The site on rRNA maturation RNase YbeY from Candidatus Chisholmbacteria posed a problem of mixed chemistry. Its helices, strands and loops presented aromatic and aliphatic side chains among charged and polar ones, so a binder had to cover greasy surface without leaving polar groups unpartnered. The binder examined here was a nanobody. All structures and binding effects were computational estimates and would require confirmation by experiment.

Target sequence: MVKIVIRAEARFPVNRDRVRGAVGKVVDEYGVKEAVVNVIVVGKRQMAKLNRQWLGREGATDVLSFPLEDVESRESSQAGFVYPPDLPLMLGDVVVCWPEAIKQAAERNVLVDDEVAMLVEHGLRHLLGEHHD

Starting nanobody: QVQLVESGGGLVQAGGSLRLSCTASGRTYSIGVMAWFRQAPGKERDRVSAISRGGDYTWYHDSVKGRFTISRDNAKNTVYLQMNSLKPEDTAVYYCAAAQSIVEFVVNDYDYWGQGTQVTVSS

Modelled complex:
Amino acid sequence: MVKIVIRAEARFPVNRDRVRGAVGKVVDEYGVKEAVVNVIVVGKRQMAKLNRQWLGREGATDVLSFPLEDVESRESSQAGFVYPPDLPLMLGDVVVCWPEAIKQAAERNVLVDDEVAMLVEHGLRHLLGEHHD
Amino acid sequence: QVQLVESGGGLVQAGGSLRLSCTASGRTYSIGVMAWFRQAPGKERDRVSAISRGGDYTWYHDSVKGRFTISRDNAKNTVYLQMNSLKPEDTAVYYCAAAQSIVEFVVNDYDYWGQGTQVTVSS
Repeated sequence: MVKIVIRAEARFPVNRDRVRGAVGKVVDEYGVKEAVVNVIVVGKRQMAKLNRQWLGREGATDVLSFPLEDVESRESSQAGFVYPPDLPLMLGDVVVCWPEAIKQAAERNVLVDDEVAMLVEHGLRHLLGEHHD
Repeated sequence: QVQLVESGGGLVQAGGSLRLSCTASGRTYSIGVMAWFRQAPGKERDRVSAISRGGDYTWYHDSVKGRFTISRDNAKNTVYLQMNSLKPEDTAVYYCAAAQSIVEFVVNDYDYWGQGTQVTVSS
């Protein structure tokens, strides 16, 4: 079971079903069975604050990914044996900047819900180890 | 339910070192960030340092950069704060705190707190 925690301020009308669908698509592609994923939707100020404090970068960006699981276990496609199935894997946080998603949806002439879903998918692929190219 | 227990505080002379430990127990799989806060008498509780669950992301308050190092041992569910070159102004009660997400910066963003451990730095 993949647990998807979505956090957004009320002023950001996130389509939660669309986000859950986006997460589900990516975790299925990677064969993930048990995990927790946080999707957090923020404004420009909060995104710039995250970018500066954790990454040393200035300004807001459209999406950030913060892997939160133990680094050692993320790198291998090795088939390890299944291990205590009652402990879900905390994959991490995907943080989407709502104003940037609005701007990018307008620039690409797509629905905001579709742009947010694309950003979530992109961010989640980063969490799942884009080292696989 | 998560419980946090701090240890390692004490009295030390200026220029000395201490290592604080914070061990988490309970439903720890939901913790995404752990942090150290400190509160001197008559002052607000301020964040000193923070570390992500995987250990990849660390943050330090400017007043402690270069002197304090935060680290994590996930096998023990324990976060450490190595405090070097201690100054009298570092005297405070140090609190361990935990939150679900990396989008947690201030006291009200943290859901779980330890009881605190006293650090006293004498001249």

Residues were numbered sequentially along each chain, without an antibody numbering scheme. Each mutant was compared with the baseline, the best design up to that point.

G54A, in CDR2, was a probable impairment of binding. The binder's Gly54 had formed a backbone-to-backbone hydrogen bond with target Leu68, whereas alanine only grazed Leu68 and Asp70. A new salt bridge from binder Arg53 to target Glu69 did not compensate, suggesting that even a methyl group disturbed the close approach of the chains.

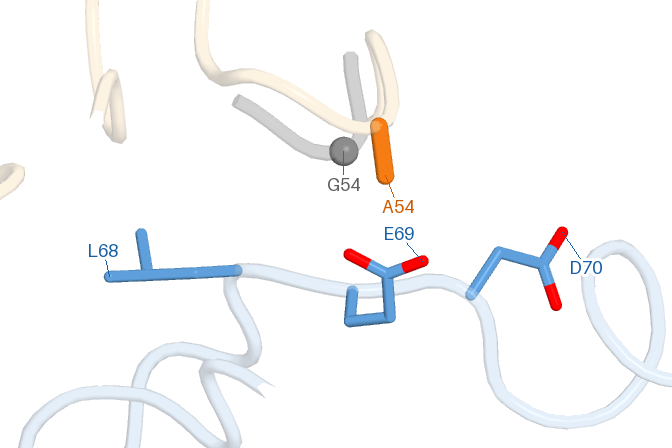
G54A near target Leu68, Glu69 and Asp70, with the old side chain gray, the new one orange and target residues blue. Throughout, dashed lines are the polar contacts of just the one model drawn; the text goes by what most predictions agree on, which may be fewer bonds.

The predicted effect of G32A with I102M was favorable, and this mutant became the baseline. In CDR1, Ala32 rested against target Leu68, which glycine had scarcely reached. In CDR3, Met102 kept the backbone hydrogen bonds to target Trp54 and Asp93 and the packing against Trp54 and Phe66, but no longer pressed on Asp93. Either replacement could have improved the nonpolar fit.

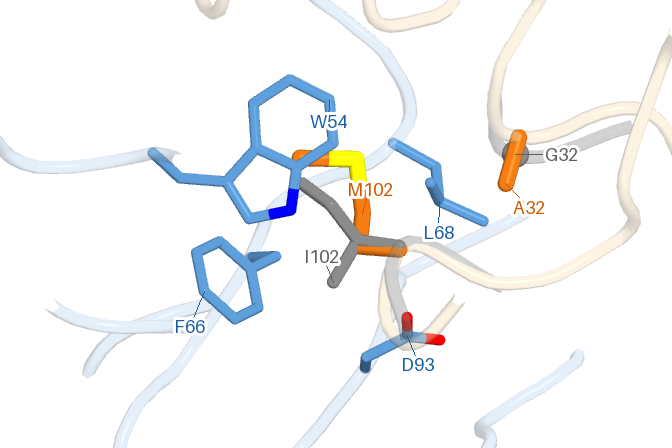
I102M and G32A with target Trp54, Phe66, Leu68 and Asp93.

With Q100L in CDR3, the nanobody was expected to bind about as before, and the baseline stood. Glutamine had only brushed target Asn38, while leucine hydrogen-bonded to it through the backbone, an interaction that requires no particular side chain.

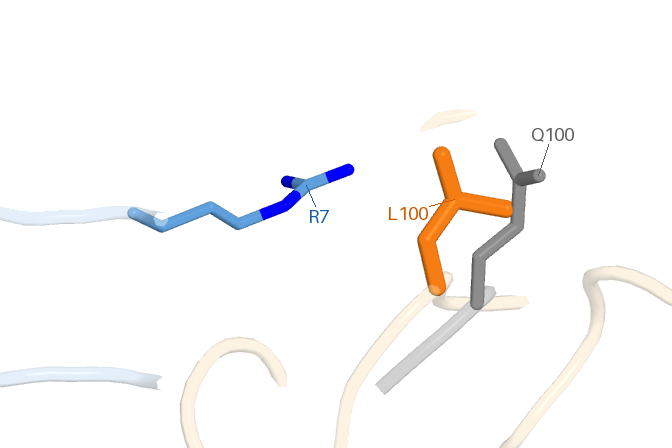
Q100L near target Arg7.

S101L, also in CDR3, probably impaired binding. Serine had hydrogen-bonded to target Asp93; leucine instead lay against Arg7, Asn38 and Ile40. Added bulk in these largely polar surroundings apparently did not repay the lost bond.

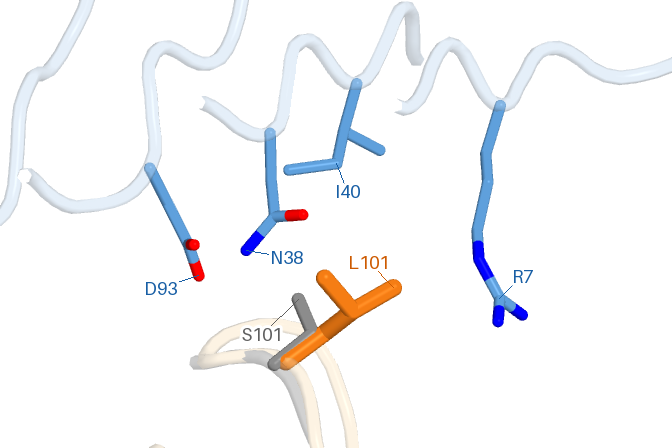
S101L with target Arg7, Asn38, Ile40 and Asp93.

The CDR2 pair R53Y and T58I was computed to be unfavorable for binding. Binder Arg53 had lain along target Leu68 and formed a salt bridge with Glu69, whereas tyrosine merely leaned on Glu69. Position 58 stayed peripheral with either residue, so loss of the arginine was the likelier cause.

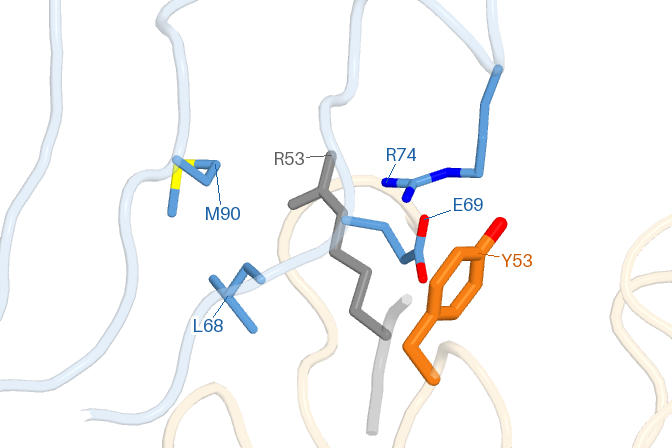
R53Y with target Leu68, Glu69, Arg74 and Met90.

After V107N in CDR3, the nanobody was predicted to bind more readily, and the replacement was carried forward. Valine had made no consistent contact, but the asparagine amide hydrogen-bonded to target Gln46. The pose also shifted: binder Asp56 paired with target Arg74 and binder Val103 reached target Val42, while binder Ser101 lost its bond to Asp93. The gain may therefore have reflected reseating as well as the new bond.

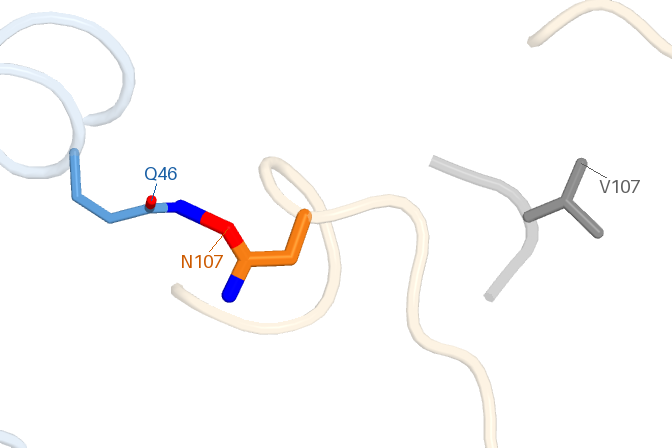
V107N near target Gln46, with the old binder laid onto the new pose.

G54W with T58W probably caused a severe impairment. Both CDR2 positions had lain at the edge of contact, Gly54 beside the target loop around Leu68 and Thr58 beside target Gln53 and Trp54. The mutant could not be placed reliably, so crowding by the indole rings remained a conjecture.

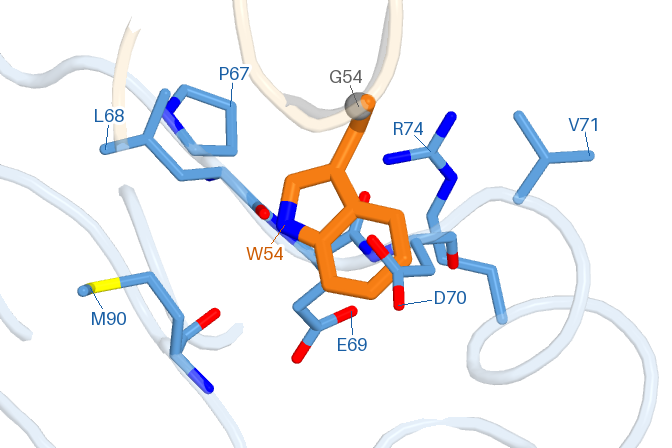
G54W laid onto the earlier design's pose, beside target Pro67 to Val71, Arg74 and Met90.

The modelled effect of Q100D with V106A, both in CDR3, was unfavorable. Asp100 lacked the backbone hydrogen bond that glutamine by then made to target Asn38, and it sat near the like-charged Asp93. Ala106 gave up valine's packing against target Lys49, Leu50 and Gln53. The pose shifted, and either replacement could have been responsible.

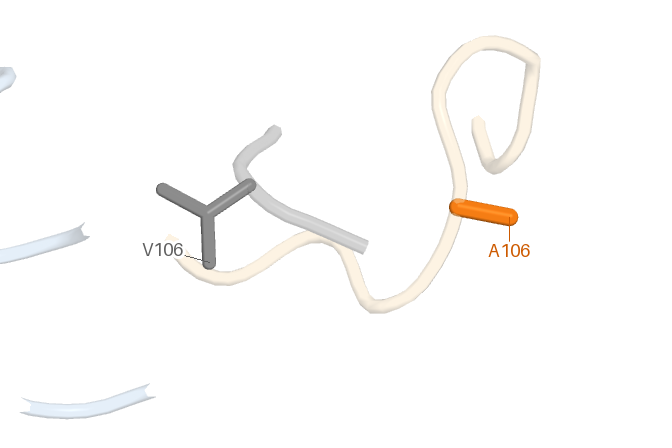
V106A with the old binder laid onto the new pose and no target residue close enough to draw.

Carrying D56K and Y110F, the nanobody was expected to bind more readily, and this mutant became the baseline. In CDR2, Asp56 had formed a salt bridge with target Arg74; lysine instead lay against Pro67, and the binder's framework Asn74 gained a hydrogen bond to target Asp70. A positive charge may have suited this acidic loop. CDR3 position 110 made no lasting contact with either residue, but its contribution could not be separated.

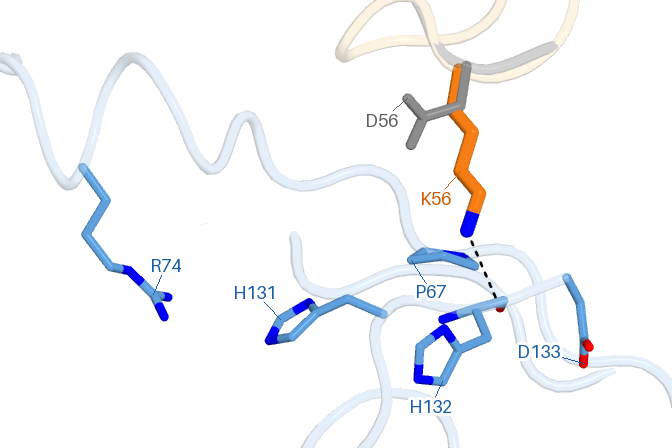
D56K with target Pro67, Arg74, His131, His132 and Asp133.

G54H with V103G was a probable impairment, and a large one. His54 bonded to the backbone of target Leu68 and added loop contacts, but binder Lys56 and Asn74 lost theirs. In CDR3, Val103 had nestled among target Ile40, Val42, Leu50 and Val95, and glycine presumably left that hydrophobic hollow unfilled.

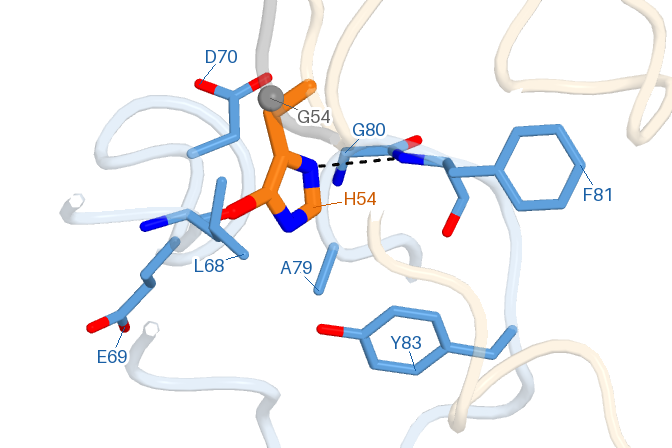
G54H with target Leu68, Glu69, Asp70, Phe81 and Tyr83.

The CDR1 pair Y29F and V33F was predicted to be strongly unfavorable. Phe29 retained tyrosine's contact with target Pro88, whereas Phe33 met Leu68 in place of valine's partner, Trp54. Binder Arg53 changed partners, and framework Arg47 lost its hydrogen bond to target Gln53. The larger residue at 33 may have displaced its neighbours, although it was not tested alone.

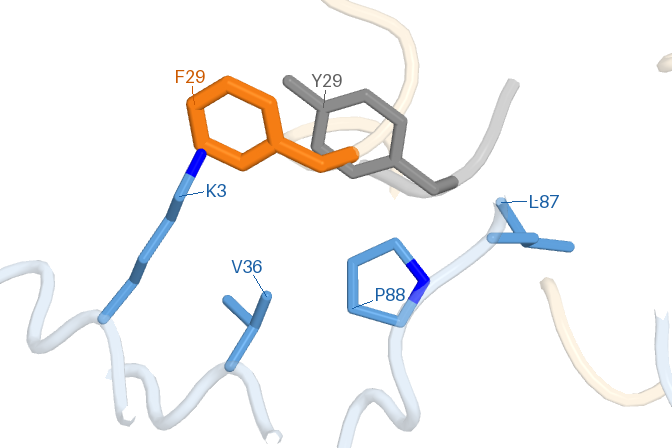
Y29F with target Lys3, Val36, Leu87 and Pro88.

With the reversion M102I, the nanobody was computed to bind less readily. The backbone bonds survived, but isoleucine pressed on target Asp93 and lost methionine's contact with Leu68. This isolated comparison suggested that a flexible, unbranched chain fitted better beside target Trp54 and Phe66.

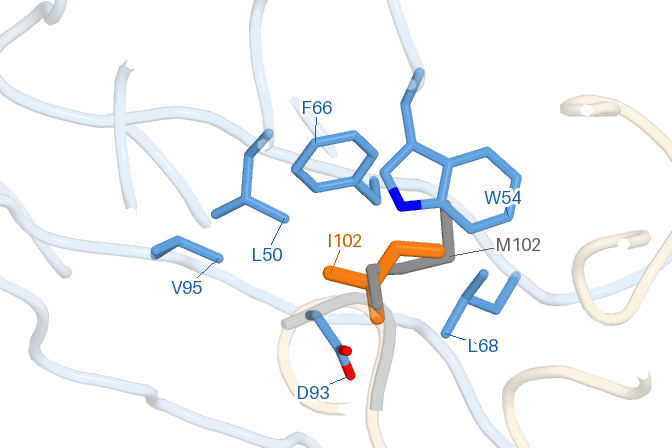
M102I with target Leu50, Trp54, Phe66, Leu68, Asp93 and Val95.

Y57R, in CDR2, probably impaired binding severely. Tyrosine had spanned target Trp54, Leu55, Phe66 and Pro67; arginine no longer reached Phe66 or Pro67, and binder Lys56 also left Pro67. A charged, flexible chain seemed a poor substitute for a ring on this nonpolar surface.

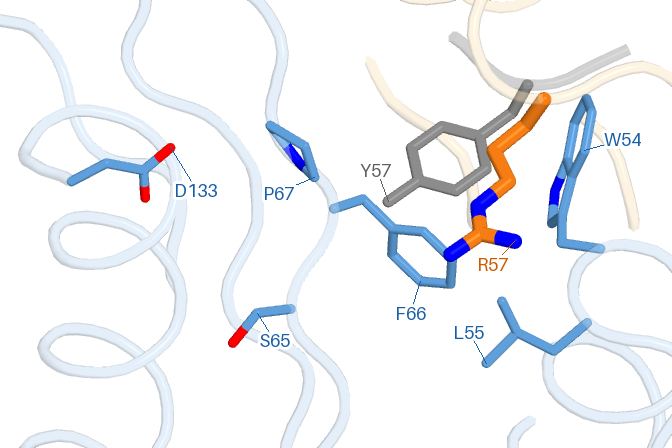
Y57R with target Trp54, Leu55, Phe66 and Pro67.

The predicted effect of R53K with F105Y was strongly unfavorable. Lysine preserved the charge at binder position 53 but largely lost arginine's packing against target Leu68 and Met90. In CDR3, Tyr105 met target Trp54 as phenylalanine had. Loss of the flat guanidinium group or burial of the new hydroxyl might have mattered, but the contacts did not explain so large a decline.

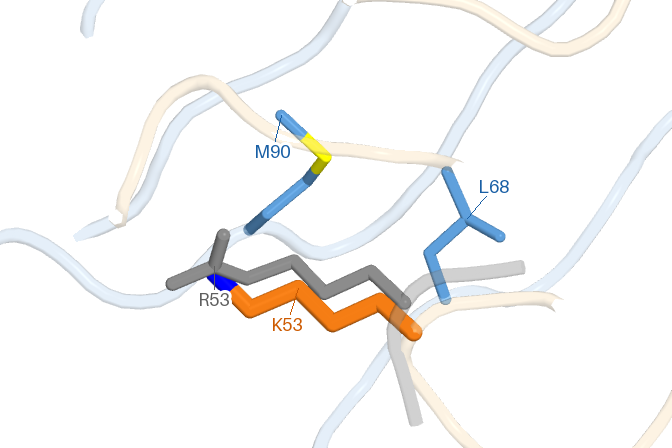
R53K with target Leu68 and Met90.

Given G54D and N107S, the nanobody was expected to bind less readily. Ser107 preserved the hydrogen bond to target Gln46. Asp54 lay against target Leu68, Glu69 and Asp70, bringing like charges together, and binder Lys56 lost Pro67. Position 54 was thus the more plausible source of the decline.

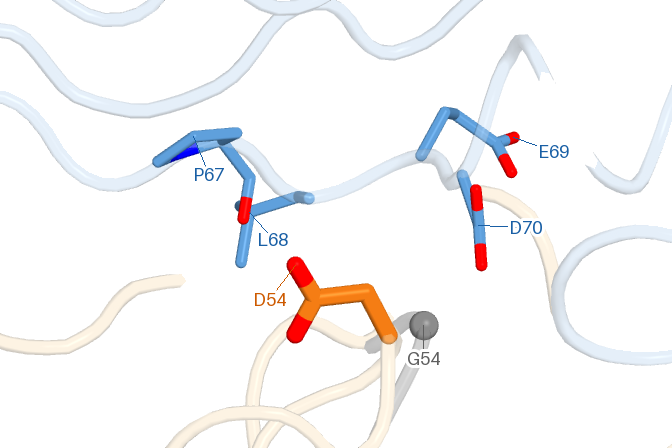
G54D with target Pro67, Leu68, Glu69 and Asp70.

Y29F with Y57R was a probable severe impairment. Phe29 kept target Pro88 and added Val36, while Arg57 again failed to cover Phe66 and Pro67. Because Y57R alone had also fared very poorly, there was no need to implicate Y29F.

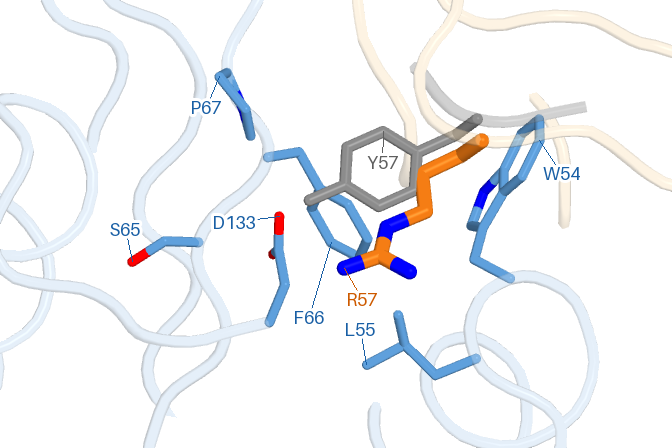
Y57R with target Trp54, Leu55, Phe66 and Pro67.

The best design overall carried G32A, D56K, I102M, V107N and Y110F. It was predicted to bind far better than the starting nanobody, and its interface was modelled with confidence.

Final nanobody: QVQLVESGGGLVQAGGSLRLSCTASGRTYSIAVMAWFRQAPGKERDRVSAISRGGKYTWYHDSVKGRFTISRDNAKNTVYLQMNSLKPEDTAVYYCAAAQSMVEFVNNDFDYWGQGTQVTVSS

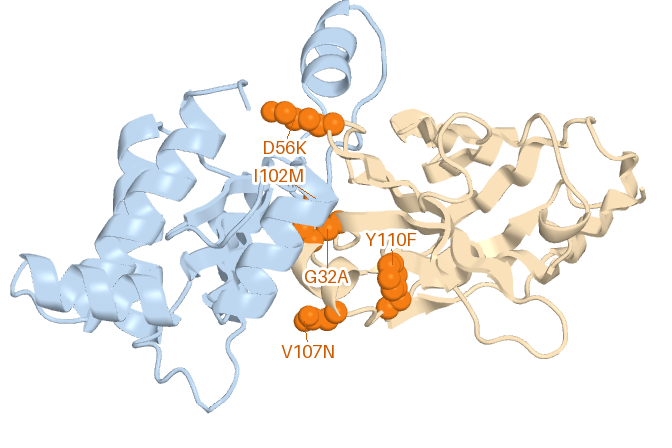
The final complex, with the target pale blue, the binder pale orange and the side chains that differ from the start as orange spheres.

The predictions favored a binder that enclosed target Trp54 and its hydrophobic neighbours. The clearest preferences were for tyrosine at binder position 57, covering target Phe66 and Pro67, and methionine at 102, reaching Leu68. Binder Val33, Trp59 and Phe105 also surrounded Trp54, while Val103 and Val106 supplied compact aliphatic packing around target Leu50. At the margins, the favored design placed Arg53 against target Leu68 and Met90, Lys56 against Pro67, and a small polar residue at 107 against Gln46, with binder Glu104 paired to target Arg7 and framework Arg47 and Asn74 adding hydrogen bonds. The results argued against any side chain at binder position 54, leucine at 101 and arginine at 57. With less certainty, since these were changed only in pairs, they also argued against replacing Arg53, enlarging Val33, or trimming Val103 and Val106.